Scientist: What is the target, and where does the antibody sit on it?

Colleague: It is a DUF2218 domain-containing protein from Actinomycetes. The modelled site is mostly helical, with some loop and strand, and mixes charged and hydrophobic side chains. All structures and outcomes here come from computational prediction, not measurement.

Scientist: The target sequence is: MPHHLLTAHADVATDAPARYAKQLLAHLGRKLEFTTHGATSTARIGDATAEVTIGDGVLTLRATSADEQGLATVEDVLGRHLESFGQRAGLVVTWVRTPTVDAEEPA

The starting antibody Fv is: VH: QVQLVQSGAEVKKPGASVKVSCKAFGYTFTFYSMHWVRQAPGQGLEWVGWIHLLIDFTNYAQKFQGRVTMTRDTSISTAYMELSRLRSDDTAVYYCAREDHRYRKFDIWGQGTMVTVSS VL: DIQMTQSPSSVSASVGDRVTIACRASESVRDYLNWYQQRPGKAPQLLIYAASNLHSGVPSRFSGSGSGTDFTLTINSLQPEDFATYYCQQSRFSPFTFGGGTKLEIK

Predicted structure:
């Protein structure tokens, strides 16, 4: 089978990206080990990777996994928790799946 | 073949604790979340809480905060709900239900565990 | 908490009838709305997920519609096995609350 990574991202518009990032990372950090480099914090969830990036007026979530179930797991963990924290502000997390960059699919 | 099998009925006195188990068969346990839902006799469905089976996060309905603990043992594909300081109005059938998080649907339910709290 | 209001609380109908059950959320749940059927003495079974999608194996006489706060379950041409209690449930925000139920009885 071809080997490739599935990726998805969600750009969440907010006037408080750092505050939501801090809240999300503090909560998830009880069970996950986040490593922070600059504006991006990264953790493993099973064999998948979760990223949280603080931008100007936006909080960007990224998921990377070798399979569909792992990708969906990261999407749910990041998206559900952020939407819960941002419920009053009406935050909506919409995931965009992106094409693979690492491998060719055989025909 | 895909199923959730719960532990047997329990009779408890007020003030005691109960721990209900829910064993999964026929699928990859940690790909899903597990919810607990109860139903008092003649009443509707009441959500108790959930646990993410891979990363062990929990969230409980406010009325159960401080009295309920949800855990899992991934080596035997089993989820648990423990409810402490039982009262007579905790008498209910307790269901486990797996969540397919792609659609946030409870697609497989256990058979239910009757917990009776009486003096 | 998001309150789910279900109506009617009970309905009497005959085999072959069309029945409509309403569910209203106290705030938007988008399309995160599920319908369950519960026969006496049995666990609930999923009928409809994401407001309008039939779960595998559910007869096409069942349909769901709505989004946001107002949702409807419709059963066309009732069969004897459809006499049960029906619950809606929102799955957007914890606690993932259920409606009060609608008992469908044979006339």
């Amino acid at each position: 089978m071809p080997h490739h990574l599935l990726t998805a991202h969600a750009d969440v518009a907010t006037d408080a990206p750092a505050r939501y990032a801090k809240q999300l990372l503090a909560h998830l950090g009880r069970k996950l080990e986040f490593t922070t480099h600059g504006a991006t914090s990264t953790a493993r969830i099973g064999d998948a990777t979760a990223e949280v990036t603080i931008g100007d007026g936006v909080l960007t979530l990224r998921a990377t996994s070798a399979d569909e179930q792992g990708l969906a797991t990261v999407e749910d963990v990041l998206g559900r928790h952020l939407e819960s924290f941002g419920q009053r502000a009406g935050l909506v997390v919409t995931w965009v799946r992106t094409p693979t960059v690492d491998a060719e699919e055989p025909a | 073949q895909v199923q959730l099998v719960q532990s047997g009925a329990e009779v408890k006195k007020p003030g005691a604790s109960v721990k209900v188990s829910c064993k999964a068969f026929g699928y990859t346990f940690t790909f899903y979340s597990m919810h607990w839902v109860r139903q008092a006799p003649g009443q509707g469905l009441e959500w108790v809480g959930w646990i993410h089976l891979l990363i062990d996060f929990t969230n409980y309905a406010q009325k159960f905060q401080g009295r309920v603990t949800m855990t899992r043992d991934t080596s035997i594909s089993t989820a648990y709900m423990e409810l402490s300081r039982l009262r007579s109005d905790d008498t209910a059938v307790y269901y486990c239900a797996r969540e397919d998080h792609r659609y946030r649907k409870f697609d497989i339910w256990g058979q239910g565990t009757m917990v009776t709290v009486s003096s | 908490d998001i309150q789910m209001t279900q109506s009617p609380s009970s309905v009497s109908a005959s085999v072959g009838d069309r029945v409509t059950i309403a569910c209203r959320a106290s705030e938007s749940v988008r399309d995160y709305l599920n319908w369950y059927q519960q026969r006496p003495g049995k666990a609930p079974q999923l009928l409809i997920y994401a407001a309008s999608n039939l779960h595998s194996g559910v007869p096409s006489r069942f349909s769901g519609s709505g989004s946001g706060t107002d949702f409807t379950l419709t059963i066309n041409s009732l069969q004897p096995e459809d006499f049960a209690t029906y619950y809606c449930q929102q799955s957007r925000f914890s606690p993932f609350t259920f409606g009060g139920g609608t008992k469908l009885e044979i006339k």

Numbering is sequential along each chain. H: and L: mark the antibody's heavy and light chains, and target residues have no prefix. What happens with H:F31→S, H:H101→R and L:F93→Y?

Colleague: This variant is predicted to bind worse than the start. H:S31 adds a hydrogen bond to Q69, and H:R101 bonds to T73 and pairs with D76. However, L:Y93 lacks the phenylalanine's contact with S84, and H:R102 leaves A72. No single change can be blamed.

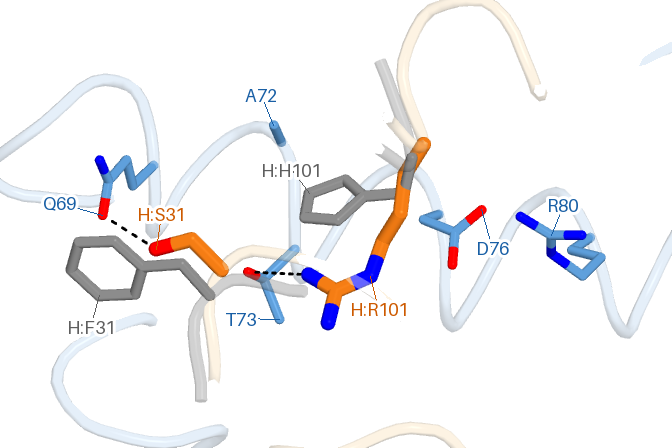
H:H101→R and H:F31→S near Q69, T73 and D76, with old side chains gray, new ones orange and target residues blue. Here and below, any dashes link polar atoms that lie close in one sampled model; the text follows the consensus of the predictions, so the two can differ.

Scientist: What about L:S94→L in CDR-L3?

Colleague: Predicted binding is about the same. The serine has no steady contact, and leucine only grazes R80. Elsewhere, H:R102 gains a salt bridge with E68 while H:D56 loses its packing against K31. The start remains the running best.

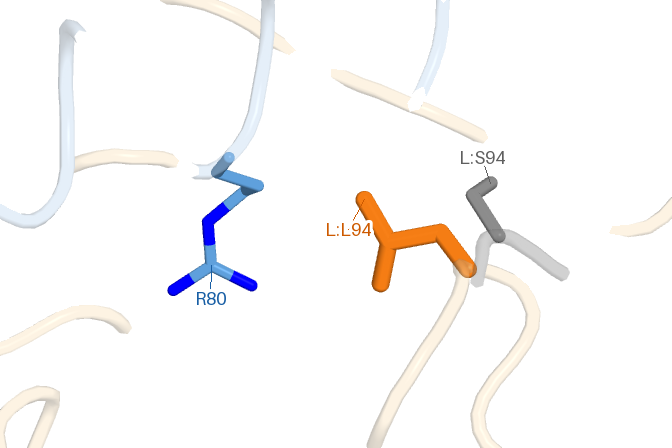
L:S94→L beside R80.

Scientist: And H:F57→W in CDR-H2?

Colleague: That is computed to be unfavorable. Phenylalanine rests against H27, L28 and K31, whereas tryptophan meets H27 and H81. H:D56 also stops packing against K31, and L:E27 loses its bond to Q87. The larger ring may fit poorly here.

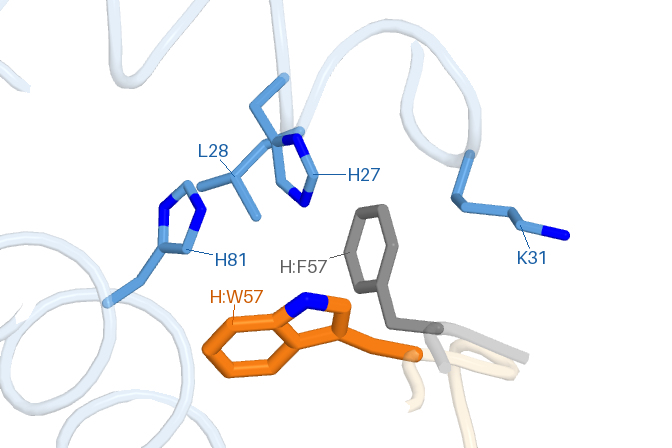
H:F57→W among H27, L28, K31 and H81.

Scientist: What does L:E27→G do in CDR-L1?

Colleague: It leaves predicted binding essentially unchanged and is not kept. Removing the side chain costs the hydrogen bond to Q87, while H:F31 gains a backbone hydrogen bond with Q69. The Q87 bond appears dispensable.

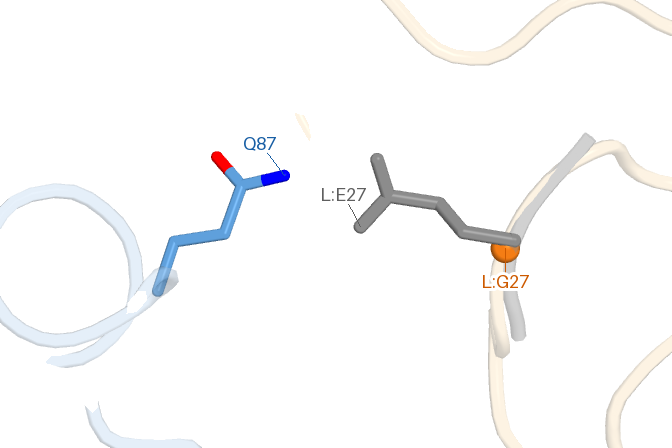
L:E27→G beside Q87.

Scientist: How about H:Y32→Q, H:R102→L and H:R104→N together?

Colleague: The variant is predicted to bind far worse. Beforehand, H:Y32 brushes Q69, while in CDR-H3, H:R102 lies against A72 and H:R104 pairs with E83. Afterward, the antibody cannot be placed reliably. Losing positive charge near acidic target residues is a possible cause.

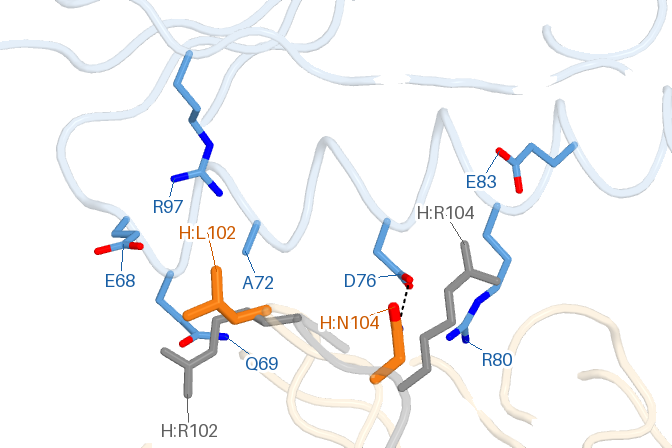
H:R104→N and H:R102→L, with A72, D76, R80 and E83.

Scientist: And H:E99→Y, L:R30→W and L:F93→H?

Colleague: These are computed to be strongly unfavorable together. They remove the charges behind H:E99's salt bridge with R80 and L:R30's with E83, and replace the ring lying against E83, S84 and Q87. The resulting pose is too uncertain to describe new contacts.

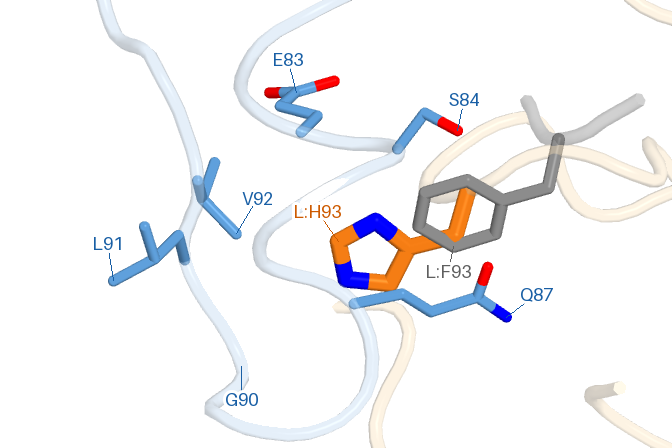
L:F93→H, with E83, S84 and Q87.

Scientist: What happens with H:F57→L?

Colleague: It is predicted to bind better and becomes the running best. Leucine keeps H27 and K31 and trades L28 for H81. A smaller, flexible hydrophobic side chain may settle more easily between these helical residues, still touching the lysine.

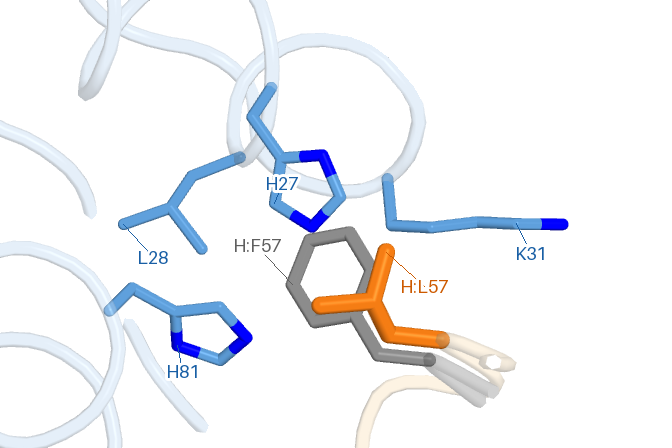
H:F57→L among H27, L28, K31 and H81.

Scientist: On that background, what about L:Y32→L?

Colleague: Predicted binding hardly moves, so tyrosine stays. Neither side chain makes steady contact with the target from this CDR-L1 position.

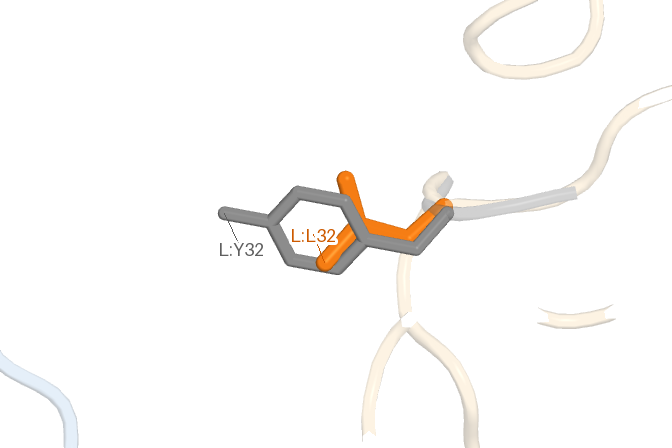
L:Y32→L, with no target residue close enough to draw.

Scientist: How do H:F31→Y, H:D56→E and H:R104→I fare?

Colleague: The combination is predicted to bind much worse. In the running best, H:F31 touches Q69, H:D56 pairs with K31, and H:R104 lies against R80 and pairs with E83. No dependable pose emerges for the variant. Replacing H:R104 again accompanies a large loss, though other changes come with it.

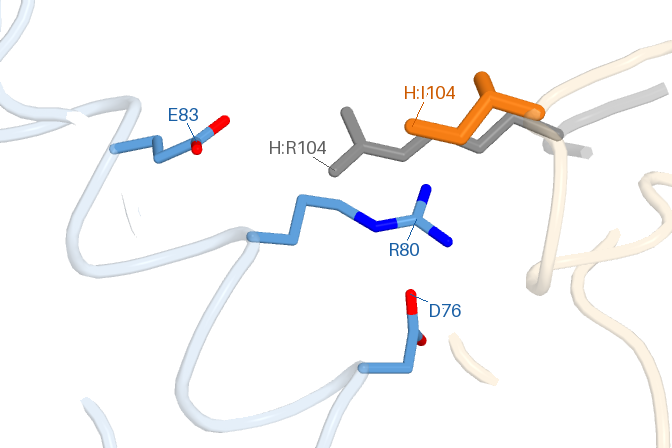
H:R104→I, with D76, R80 and E83.

Scientist: And H:F31→D alone, in CDR-H1?

Colleague: This change is computed to be favorable and joins H:L57 in the running best. Aspartate keeps the packing against Q69 and adds a backbone hydrogen bond with it. That bond also appears in the neutral L:E27→G variant, so it may not explain the whole gain.

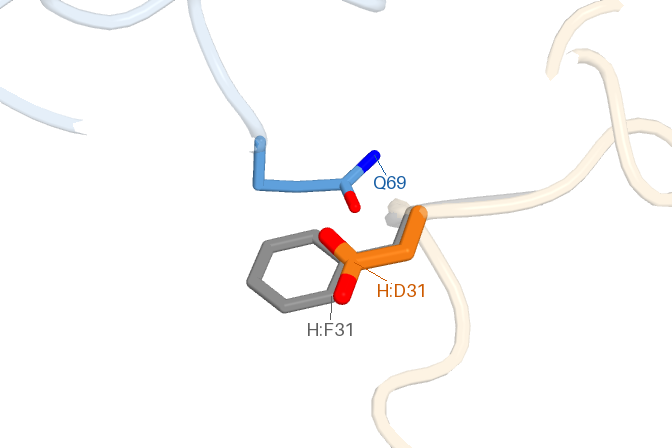
H:F31→D beside Q69.

Scientist: What about H:D56→T, H:L57→I and L:R92→K?

Colleague: That variant is predicted to bind worse. Uncharged threonine loses the K31 salt bridge, isoleucine trades H27 and H81 for L28, and H:L54 leaves I45. L:K92 pairs with E83, where arginine only skims L91 and V92, but this apparently cannot compensate.

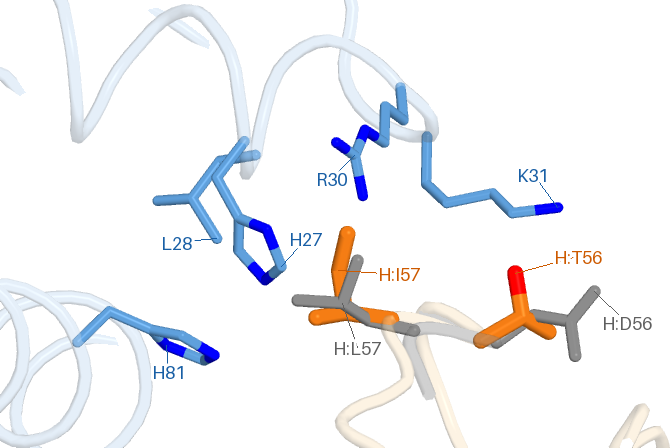
H:L57→I and H:D56→T near H27, L28, K31 and H81.

Scientist: And H:H52→Y, H:F106→L and L:F93→H?

Colleague: Together they are computed to be roughly neutral and are not kept. H:Y52 retains the histidine's contact with V77, reaches H81 and hydrogen-bonds to D76. L:H93 loses S84, and neither H:F106 nor H:L106 steadily touches the target. Extra contacts need not improve the prediction.

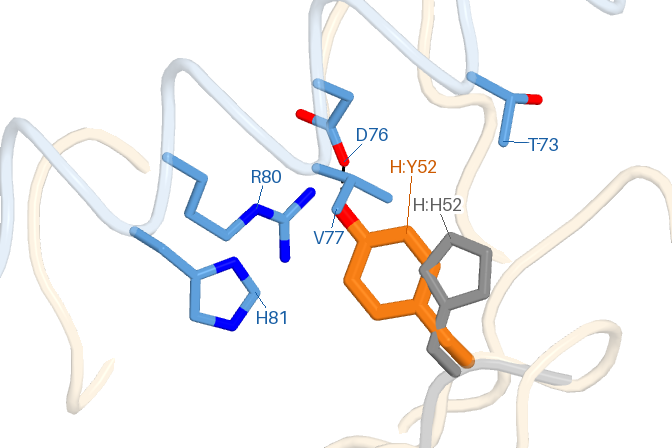
H:H52→Y near D76, V77 and H81.

Scientist: What comes of H:L57→Q, L:E27→H and L:F93→S?

Colleague: The variant is predicted to bind far worse. H:Q57 exchanges packing against H27, K31 and H81 for a hydrogen bond to H27. L:S93 likewise gives up the ring's packing for a bond to Q87, which L:H27 no longer reaches. These polar bonds probably substitute poorly for buried surface.

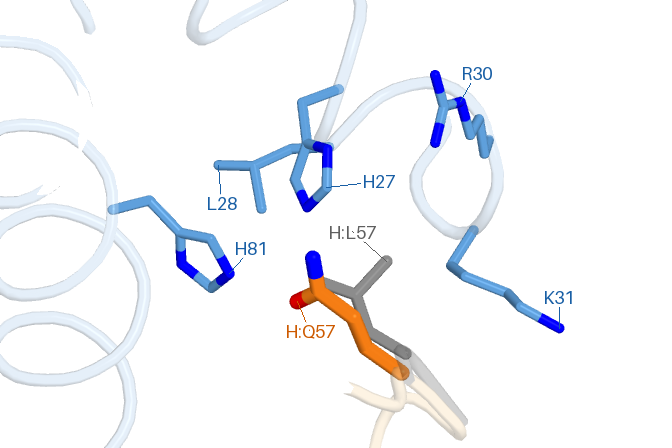
H:L57→Q near H27, K31 and H81.

Scientist: How about H:I55→G in CDR-H2?

Colleague: It is computed to be unfavorable. Isoleucine nestles against L32 and V77, whereas glycine only brushes K31. Neighboring contacts rearrange, with H:L54 moving from I45 to L32. Glycine probably covers this hydrophobic patch less well and loosens the loop.

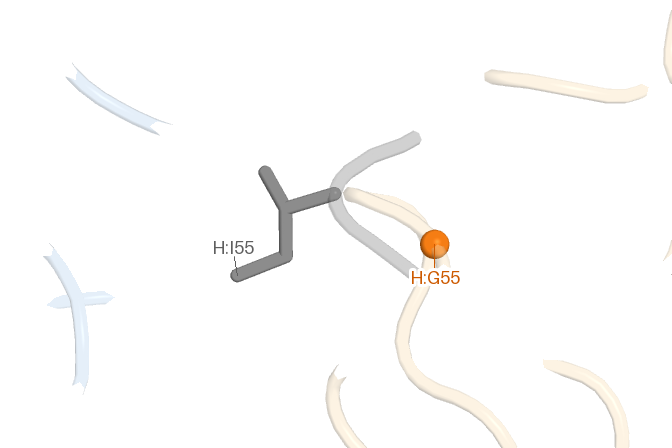
H:I55→G, with the old binder laid onto the new pose and no target residue close enough to draw.

Scientist: And H:L57→Y?

Colleague: With tyrosine, the antibody is predicted to bind far worse. The ring keeps H27 and H81 and hydrogen-bonds to H27, but loses K31, while H:W50 loses H81. Like tryptophan, it may be too bulky to sit where leucine does.

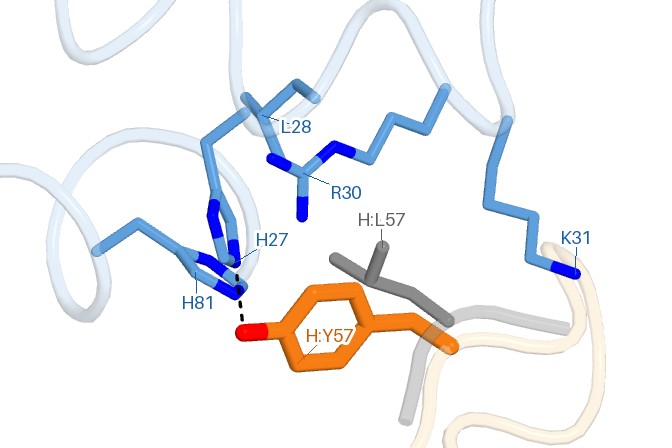
H:L57→Y near H27, K31 and H81.

Scientist: What about H:D31→Q, H:I55→L and L:E27→D?

Colleague: The set is computed to be strongly unfavorable. H:Q31 still touches Q69 but lacks the backbone bond, H:L55 swaps L32 for I45, and the shorter L:D27 misses Q87. H:L54, H:L57 and H:R104 also lose packing. Even modest chemical changes can together disturb much of an interface.

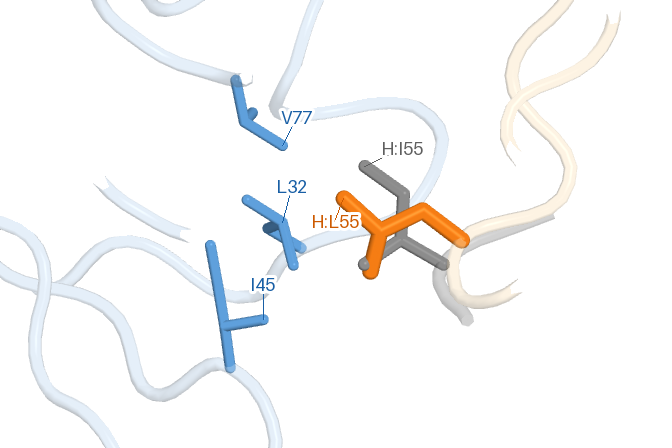
H:I55→L among L32, I45 and V77.

Scientist: And H:H52→Y, L:F93→H and L:F96→L?

Colleague: This variant is predicted to bind better and becomes the running best. H:Y52 again adds D76 and H81 to its V77 contact. L:H93 keeps E83 and Q87 and now hydrogen-bonds to S84, while L:L96 drops a faint contact with R80. H:N59 gains bonds to H27 and H81, although H:W50 and H:L57 leave H81 and H:I55 leaves V77. The same tyrosine and histidine are neutral alongside H:F106→L, so their value seems to depend on the accompanying change.

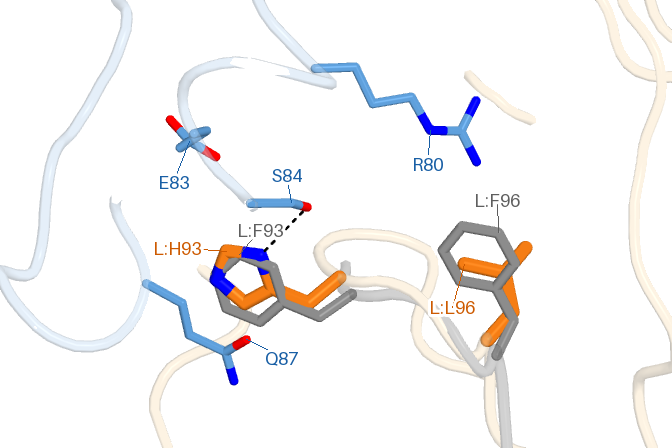
L:F93→H and L:F96→L near R80, E83, S84 and Q87.

Scientist: Which design is best overall?

Colleague: That one, carrying H:F31→D, H:H52→Y, H:F57→L, L:F93→H and L:F96→L. It is predicted to bind far better than the start, with a confidently modelled interface.

Its sequence is: VH: QVQLVQSGAEVKKPGASVKVSCKAFGYTFTDYSMHWVRQAPGQGLEWVGWIYLLIDLTNYAQKFQGRVTMTRDTSISTAYMELSRLRSDDTAVYYCAREDHRYRKFDIWGQGTMVTVSS VL: DIQMTQSPSSVSASVGDRVTIACRASESVRDYLNWYQQRPGKAPQLLIYAASNLHSGVPSRFSGSGSGTDFTLTINSLQPEDFATYYCQQSRHSPLTFGGGTKLEIK

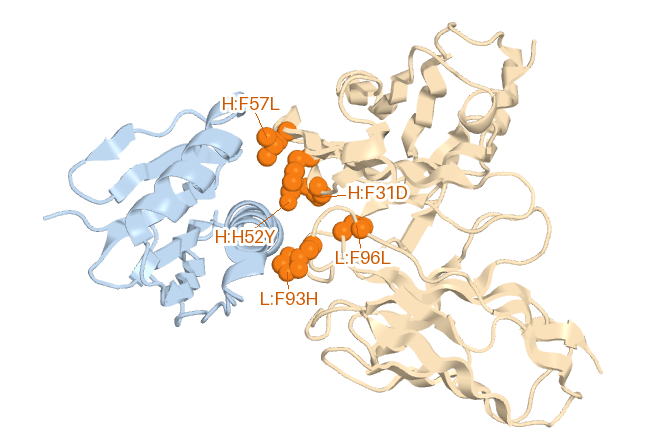
The final complex, with the target pale blue, the binder pale orange and side chains that differ from the start as orange spheres.

Scientist: So what does this target want from a binder?

Colleague: From single changes, the predictions favor compact, hydrophobic H:L57 against K31, H:I55 against L32, and aspartate over phenylalanine at H:31 beside Q69. H:Y52, bonding to D76, and L:H93, bonding to S84, have support only in combination with L:L96.

The predictions also seem to favor keeping complementary charges, though that evidence comes from grouped changes. In the final model, H:D56 pairs with K31, H:E99 with R80, H:R102 with E68, H:R104 with D76, and L:R30 and L:R92 with E83. Avoid stripping those charges, placing large aromatics at H:57 or glycine at H:55, and trading hydrophobic packing for isolated hydrogen bonds.